# Editing an antibody against a DUF6630 family protein from Riemerella anatipestifer

The target, a DUF6630 family protein or possibly one domain of it: MHNGLTFNSDWKVDYDDLSQFISEEIQQEFTIKDKEMWQIAEKIEKESDFTMLNIDTQMDSYSLFICEKSEKERILEIARKLDFPIEAHF

The starting antibody Fv: VH: EVQLVESGGGLVQPGGSLRLSCAASGFNIRYLIMHWVRQAPGKGLEWVASILTKRDTTYYADSVKGRFTISADTSKNTAYLQMNSLRAEDTAVYYCARTPWFPGFRDYPLDYWGQGTLVTVSS VL: DIQMTQSPSSLSASVGDRVTITCRASQSISNYLAWYQQKPGKAPKLLIYSASKLESGVPSRFSGSRSGTDFTLTISSLQPEDFATYYCQQGGSLPLTFGQGTKVEIK

In silico complex, binder last:
């Protein structure tokens, strides 16, 4: 991995930067059509083996990361049990 | 379902070499931490090596440093342990195991293990 | 390196007994401790992670707790399938280290 563990942004997301982050993480070109996070996450899942999750910052901001769809439920389960605030709908 | 299957164990003389494989299915090894853990006959568990596959970062127990190499081939979804300059004390069942990883997770639970492969180092 | 001192080395118990196994870390490891069950000829199986969190599919009679650097695995009512060797493992730093194991035998 080159970098990009999380993509951190306030509510004014730079979608060109986000698109580049996603493309690098899934190792294929990814284009953002709709600028709602749930729609971006849905498109990632439809077009790749990945999904996008958010670490809830308790602020008007995002801390996004990409993981394999096959690990999504495992990550959410562990996070829930640890009270670590990862969310799939954001 | 998640599976890990080790192979490549066998009988080898001291000073010899073996390459162990850990074929993974049900998940992509690129996004987790892979480990080798060994257990000498009748003994406890000893950590050997780990790889953070996404960053190709490797870690080794002092007892194997310079002799063993952990690696991963993400195109084959397989981790490896190259064992050189083998000694009698390396005789053990070798397990591969995984740790799930996400940003901010700082523990190393080994949530899935393979069945193990026996390495015997004897004259 | 962090040493894990596990006790007892073995114990004998009857079905239905409450069993307690302890591990002490040589320095602070936060909650980064796991418990494993291993039966003869099989790989270890994760029971507890992060000191007290029950792994999915593990019976609720298993529980883990922490007091400082002392960690406890408890089986509230021992079942026939629980006769095995149990190991703790710290994940606070590399090298990962295990306790020496506790063999739980039928009385």
């Amino acid at each position: 991995m080159h970098n990009g563990l999380t993509f951190n942004s306030d509510w004014k997301v730079d979608y060109d930067d986000l698109s580049q982050f996603i493309s690098e993480e899934i190792q294929q070109e990814f284009t953002i059509k709709d600028k709602e996070m749930w729609q971006i996450a849905e498109k990632i899942e439809k077009e790749s083996d990945f999904t996008m999750l958010n670490i809830d910052t308790q602020m008007d901001s995002y801390s996004l990361f990409i993981c394999e769809k096959s690990e999504k439920e495992r990550i959410l389960e562990i996070a829930r049990k640890l009270d670590f605030p990862i969310e799939a709908h954001f | 379902e998640v599976q890990l299957v080790e192979s490549g164990g066998g009988l080898v003389q001291p000073g010899g070499s073996l390459r162990l494989s850990c074929a993974a299915s049900g998940f992509n090894i690129r996004y987790l931490i892979m480990h080798w853990v060994r257990q000498a006959p009748g003994k406890g568990l000893e950590w050997v090596a780990s790889i953070l596959t996404k960053r190709d970062t490797t870690y080794y127990a002092d007892s194997v440093k310079g002799r063993f190499t952990i690696s991963a081939d993400t195109s084959k979804n397989t981790a490896y342990l190259q064992m050189n300059s083998l000694r009698a004390e390396d005789t053990a069942v070798y397990y591969c195991a995984r740790t799930p990883w996400f940003p901010g997770f700082r523990d190393y639970p080994l949530d899935y293990w393979g069945q193990g492969t026996l390495v015997t180092v004897s004259s | 390196d962090i040493q894990m001192t596990q006790s007892p080395s073995s114990l004998s118990a009857s079905v239905g007994d409450r069993v307690t196994i302890t591990c002490r870390a040589s320095q602070s490891i936060s909650n980064y401790l796991a418990w494993y069950q291993q039966k003869p000829g099989k790989a270890p199986k994760l029971l507890i992670y992060s000191a007290s969190k029950l792994e999915s599919g593990v019976p609720s009679r298993f529980s883990g707790s922490r007091s400082g650097t002392d960690f406890t695995l408890t089986i509230s009512s021992l079942q026939p399938e629980d006769f095995a060797t149990y190991y703790c493992q710290q994940g606070g730093s590399l090298p990962l280290t295990f306790g020496q194991g506790t063999k739980v035998e039928i009385k």

HC and LC mark the antibody's heavy and light chains, each numbered sequentially rather than by an antibody scheme. Residues without either label belong to the target.

The site combined a hydrophobic patch (L5, F65, I75, I78, L82, F84, I86) with charged residues, including E25, E68, E71, R74 and K81. CDR-H3 covered the patch, CDR-H1 lay by F50 and E68, CDR-H2 reached E25, and CDR-L2 met R74 and K81.

Each design made one edit to the incumbent, the best sequence so far. All structures and outcomes here were predicted computationally, and none was tested in the laboratory.

## 1. HC F27W

HC F27, in CDR-H1, only grazed S70 and E71, and this edit enlarged its ring to tryptophan. Predicted binding was far weaker, and the starting design remained the incumbent. The variant could not be placed confidently on the target. The larger indole may not have fitted within the loop.

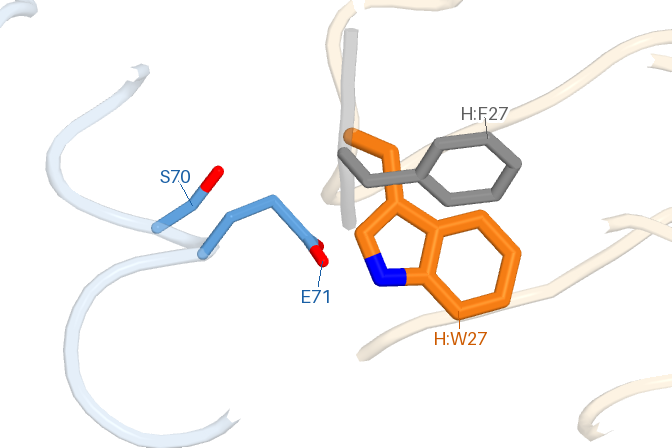
HC F27W laid onto the incumbent's pose near S70 and E71, with the old side chain gray, the new one orange and target residues blue. Each close-up shows one of several predicted models, with close polar atoms joined by dashes; a bond that most other predictions lack is treated as absent in the text.

## 2. HC N28G

The neighbouring HC N28 rested against E68 until glycine removed its side chain. Predicted binding was stronger, making this the new incumbent. HC G28 barely brushed E68 and S70, but HC Y31 gained a hydrogen bond to E25. Glycine's small size and flexible backbone may have let CDR-H1 settle more favorably.

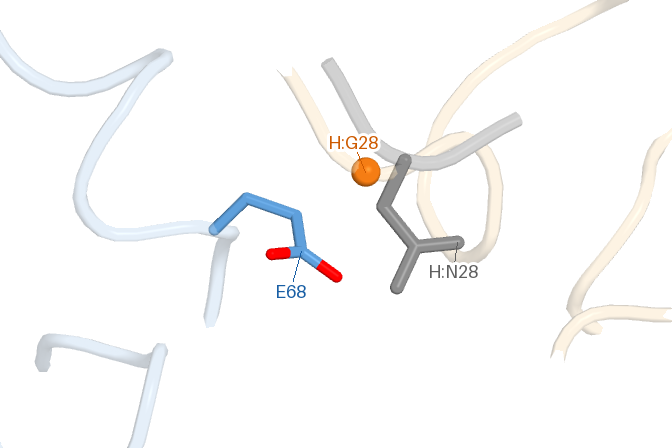
HC N28G beside E68.

## 3. HC R55M

In CDR-H2, HC R55 made only glancing contact with M1, G4 and L5. Replacing it with methionine strengthened predicted binding, and the edit was kept alongside HC N28G. HC M55 packed against N3. A flexible, neutral side chain probably suited this stretch better than a charge with no partner on the target.

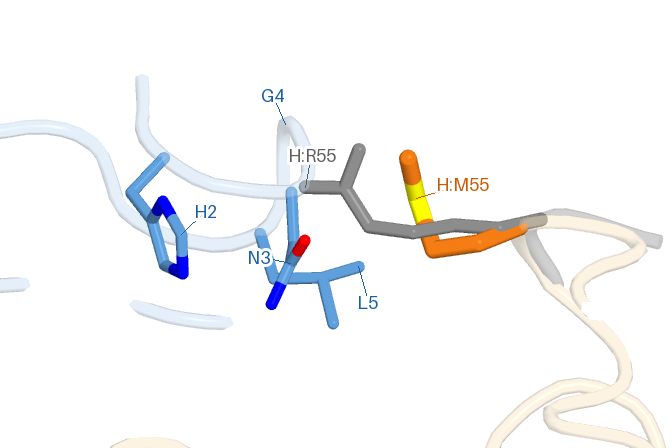
HC R55M with H2, N3, G4 and L5.

## 4. HC I29L

HC I29, which scarcely reached E68, became its isomer leucine. Predicted binding was essentially unchanged, so the incumbent stayed. Leucine was just as peripheral, suggesting that the branching of this side chain mattered little to the interface.

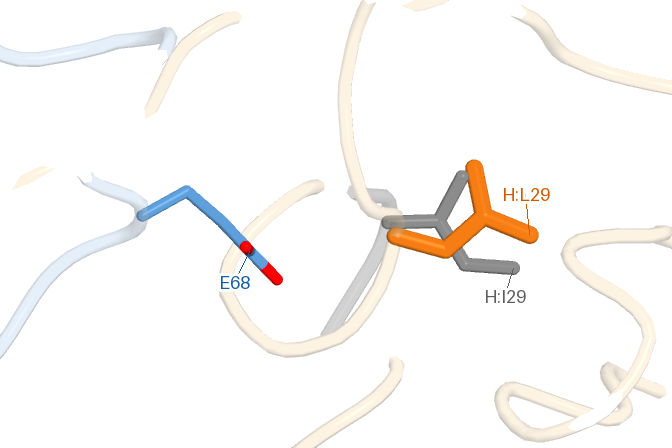
HC I29L near E68.

## 5. HC F102Y

HC F102, in CDR-H3, nestled among F65, I75, I78, A79, F84 and I86. Tyrosine added a hydroxyl to its ring. The result was much weaker predicted binding, and the edit was dropped. No reliable pose emerged. The pocket seemed to demand a close match to phenylalanine, and a buried hydroxyl would need both room and a polar partner.

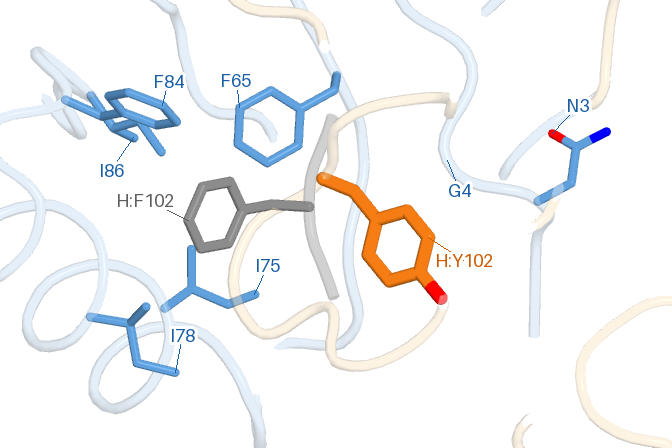
HC F102Y with N3, G4, F65, I75, I78, F84 and I86.

## 6. HC F102L

Leucine offered the same pocket a smaller, nonpolar replacement for HC F102. Predicted binding again became far weaker, and phenylalanine stayed. This complex also lacked a confident arrangement. Hydrophobicity alone was apparently insufficient without the ring's size and flat shape.

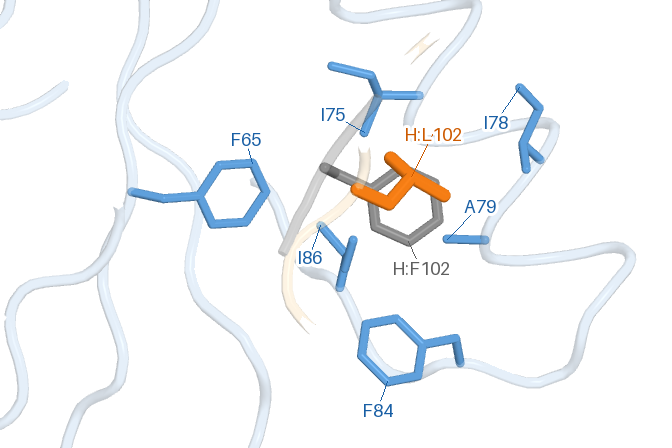
HC F102L among F65, I75, I78, A79, F84 and I86.

## 7. HC P100Y

HC P100, which lay against I78, was changed to tyrosine. The incumbent held, as predicted binding was much weaker. HC Y100 packed on both R74 and I78, while HC Y31 gained contact with E68 and HC W101 with G4. However, HC L32 lost E71 and HC F105 lost I78. A bulky ring in place of a rigid proline probably shifted CDR-H3 and disturbed its neighbours' packing.

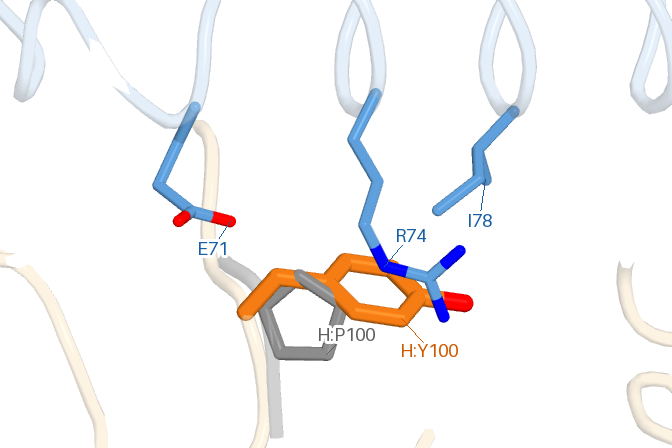
HC P100Y with E71, R74 and I78.

## 8. LC S56G

LC S56, in CDR-L2, lightly touched E77 and K81 before being trimmed to glycine. Predicted binding stayed about level, and the edit was not adopted. Only the faint contact with E77 remained, so the serine had probably contributed little.

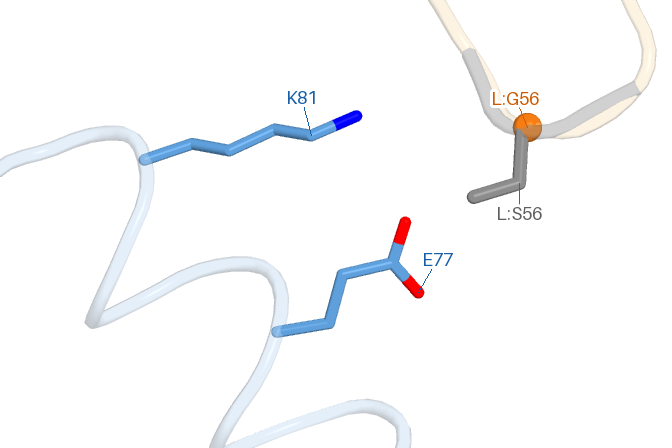
LC S56G near E77 and K81.

## 9. HC F27I

Isoleucine replaced HC F27 at its marginal contact with S70 and E71. This made no appreciable difference to predicted binding, and the incumbent was retained. HC I27 packed against E71. Taken with design 1, this suggested that the position tolerated a moderately sized hydrophobe, aromatic or not, but lacked room for tryptophan.

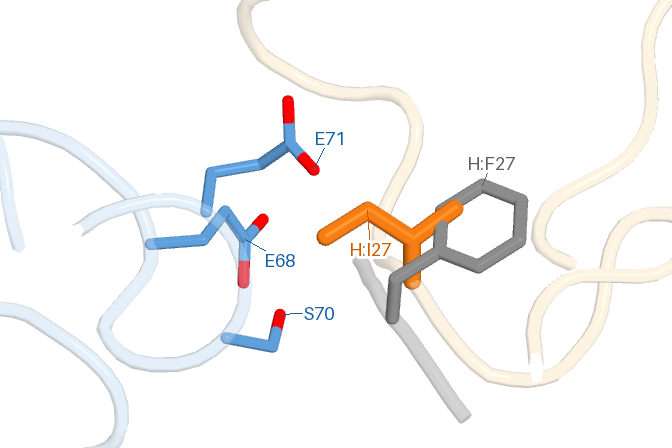
HC F27I with E68, S70 and E71.

## 10. HC F102I

Isoleucine was also tried for HC F102, the ring within the hydrophobic pocket. Predicted binding was far weaker, and the edit was discarded. HC I102 kept I75 and I78 but no longer packed on F65, A79, F84 or I86, and HC L32 lost E71. The shorter side chain appeared to leave the pocket partly empty. Together, the substitutions here pointed to a need for a fully nonpolar ring.

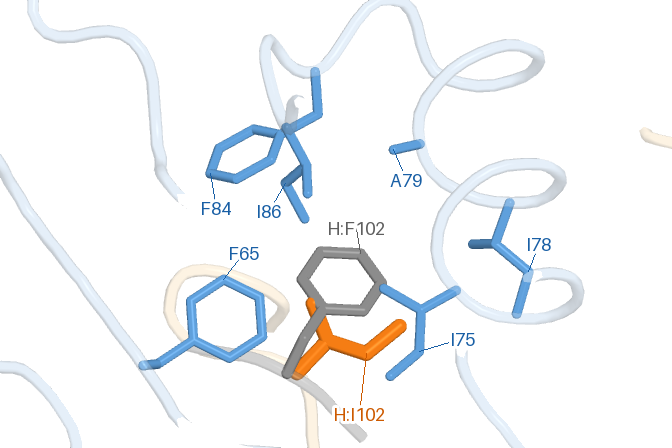
HC F102I among F65, I75, I78, A79, F84 and I86.

## 11. HC R98E

HC R98, at the base of CDR-H3, formed a salt bridge with E71 but also sat near the like-charged R74. Glutamate reversed its charge. Much weaker predicted binding followed, leaving the incumbent in place. Without a trustworthy pose, the cause was uncertain. Losing the bridge and facing E71 with another acid plausibly outweighed any attraction to R74.

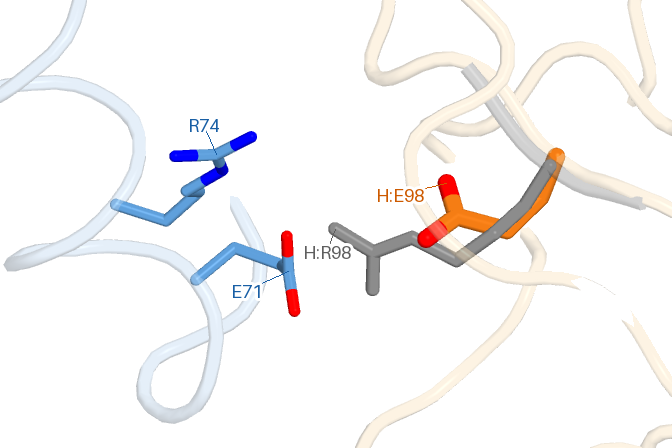
HC R98E laid onto the incumbent's pose by E71 and R74.

## 12. HC W101P

HC W101 leaned on L5, and the edit exchanged it for proline. Predicted binding came out far weaker, so tryptophan was kept. The variant had no confident binding position. Proline removed a broad packing surface and restricted the backbone directly before HC F102, and either effect could have been responsible.

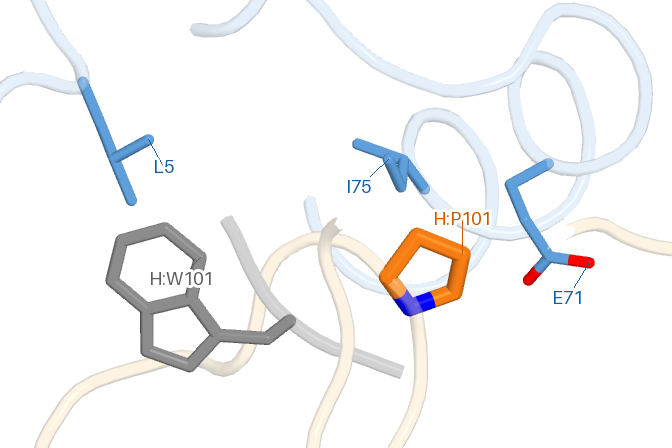
HC W101P laid onto the incumbent's pose with L5, E71 and I75.

## 13. HC G28R

HC G28, barely in contact with E68 and S70, was replaced with arginine. Predicted binding was weaker, and glycine remained. HC R28 formed salt bridges with D49 and E68 and a backbone hydrogen bond to E68, against which HC Y31 now packed. But HC R30 and HC Y31 lost hydrogen bonds to E25, and HC R30 left F50. As with asparagine, a side chain here seemed to hold the loop away from E25, a cost that the salt bridges did not repay.

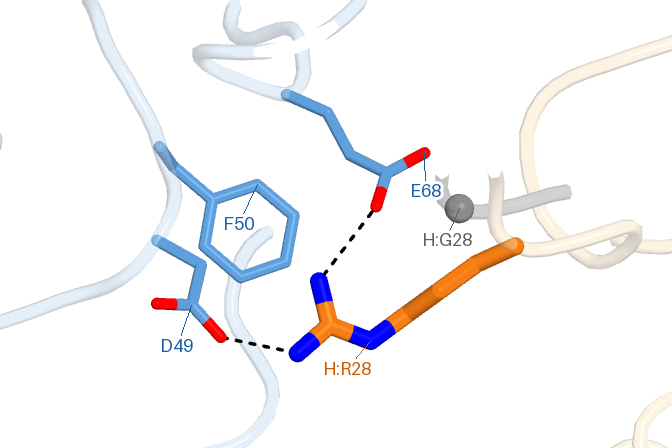
HC G28R with D49, F50 and E68.

## 14. HC K54R

HC K54, in CDR-H2, packed on L5 and formed a salt bridge with E25. Arginine preserved its positive charge. With stronger predicted binding, this design became the incumbent. HC R54 had the same partners, so the contacts did not explain the gain, although its broad guanidinium group may have engaged the carboxylate better.

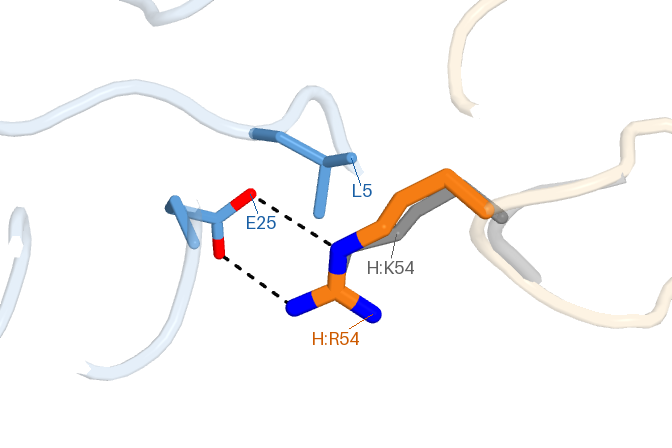
HC K54R with L5 and E25.

## 15. HC R30A

HC R30 hydrogen-bonded to Q27 and the backbone of E25, packed on Q27 and F50, and bonded to E68 through its own backbone. Shortening it to alanine weakened predicted binding, and the edit was rejected. Only the bond to E68 survived, suggesting that the long side chain had helped secure CDR-H1.

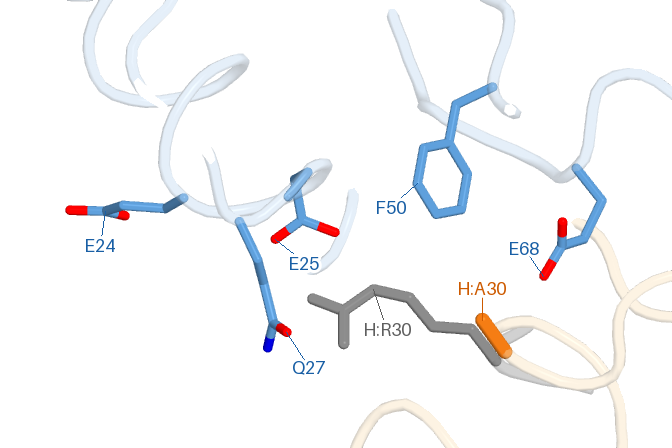
HC R30A with E24, E25, Q27, F50 and E68.

## The final design

Design 14 was the best overall, carrying HC N28G, HC R55M and HC K54R: VH: EVQLVESGGGLVQPGGSLRLSCAASGFGIRYLIMHWVRQAPGKGLEWVASILTRMDTTYYADSVKGRFTISADTSKNTAYLQMNSLRAEDTAVYYCARTPWFPGFRDYPLDYWGQGTLVTVSS VL: DIQMTQSPSSLSASVGDRVTITCRASQSISNYLAWYQQKPGKAPKLLIYSASKLESGVPSRFSGSRSGTDFTLTISSLQPEDFATYYCQQGGSLPLTFGQGTKVEIK

Its predicted binding was far stronger than the starting antibody's, and its interface was modelled with confidence. In this complex HC M55 packed on L5, while HC Y31 hydrogen-bonded to E25 and lay against F50, I66 and C67.

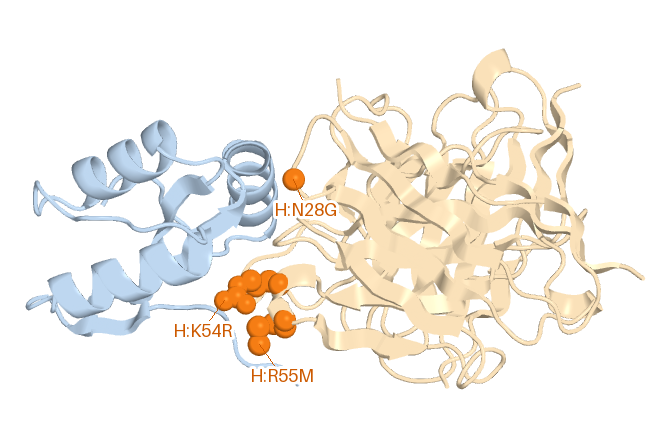
The final complex, with the target pale blue, the antibody pale orange and side chains that differ from the start as orange spheres.

## What this target wants

The predictions favored preserving the CDR-H3 core: phenylalanine at HC 102 in the hydrophobic pocket, proline at HC 100 on I78, tryptophan at HC 101 on L5, and a positive HC R98 facing E71. HC P103, HC F105, HC D111 and the LC contacts with R74, I78, K81 and L82 also supported the modelled interface, but were never varied.

Around E25 and L5, they favored arginine at HC 30 and HC 54, neutral methionine at HC 55, and glycine at HC 28. HC 29 and LC 56 tolerated the small changes tried, and HC 27 accepted isoleucine.

They argued against tyrosine, leucine or isoleucine at HC 102, extra bulk at HC 27 or HC 100, proline at HC 101, an acid at HC 98, and new salt bridges gained at the expense of the hydrogen bonds to E25.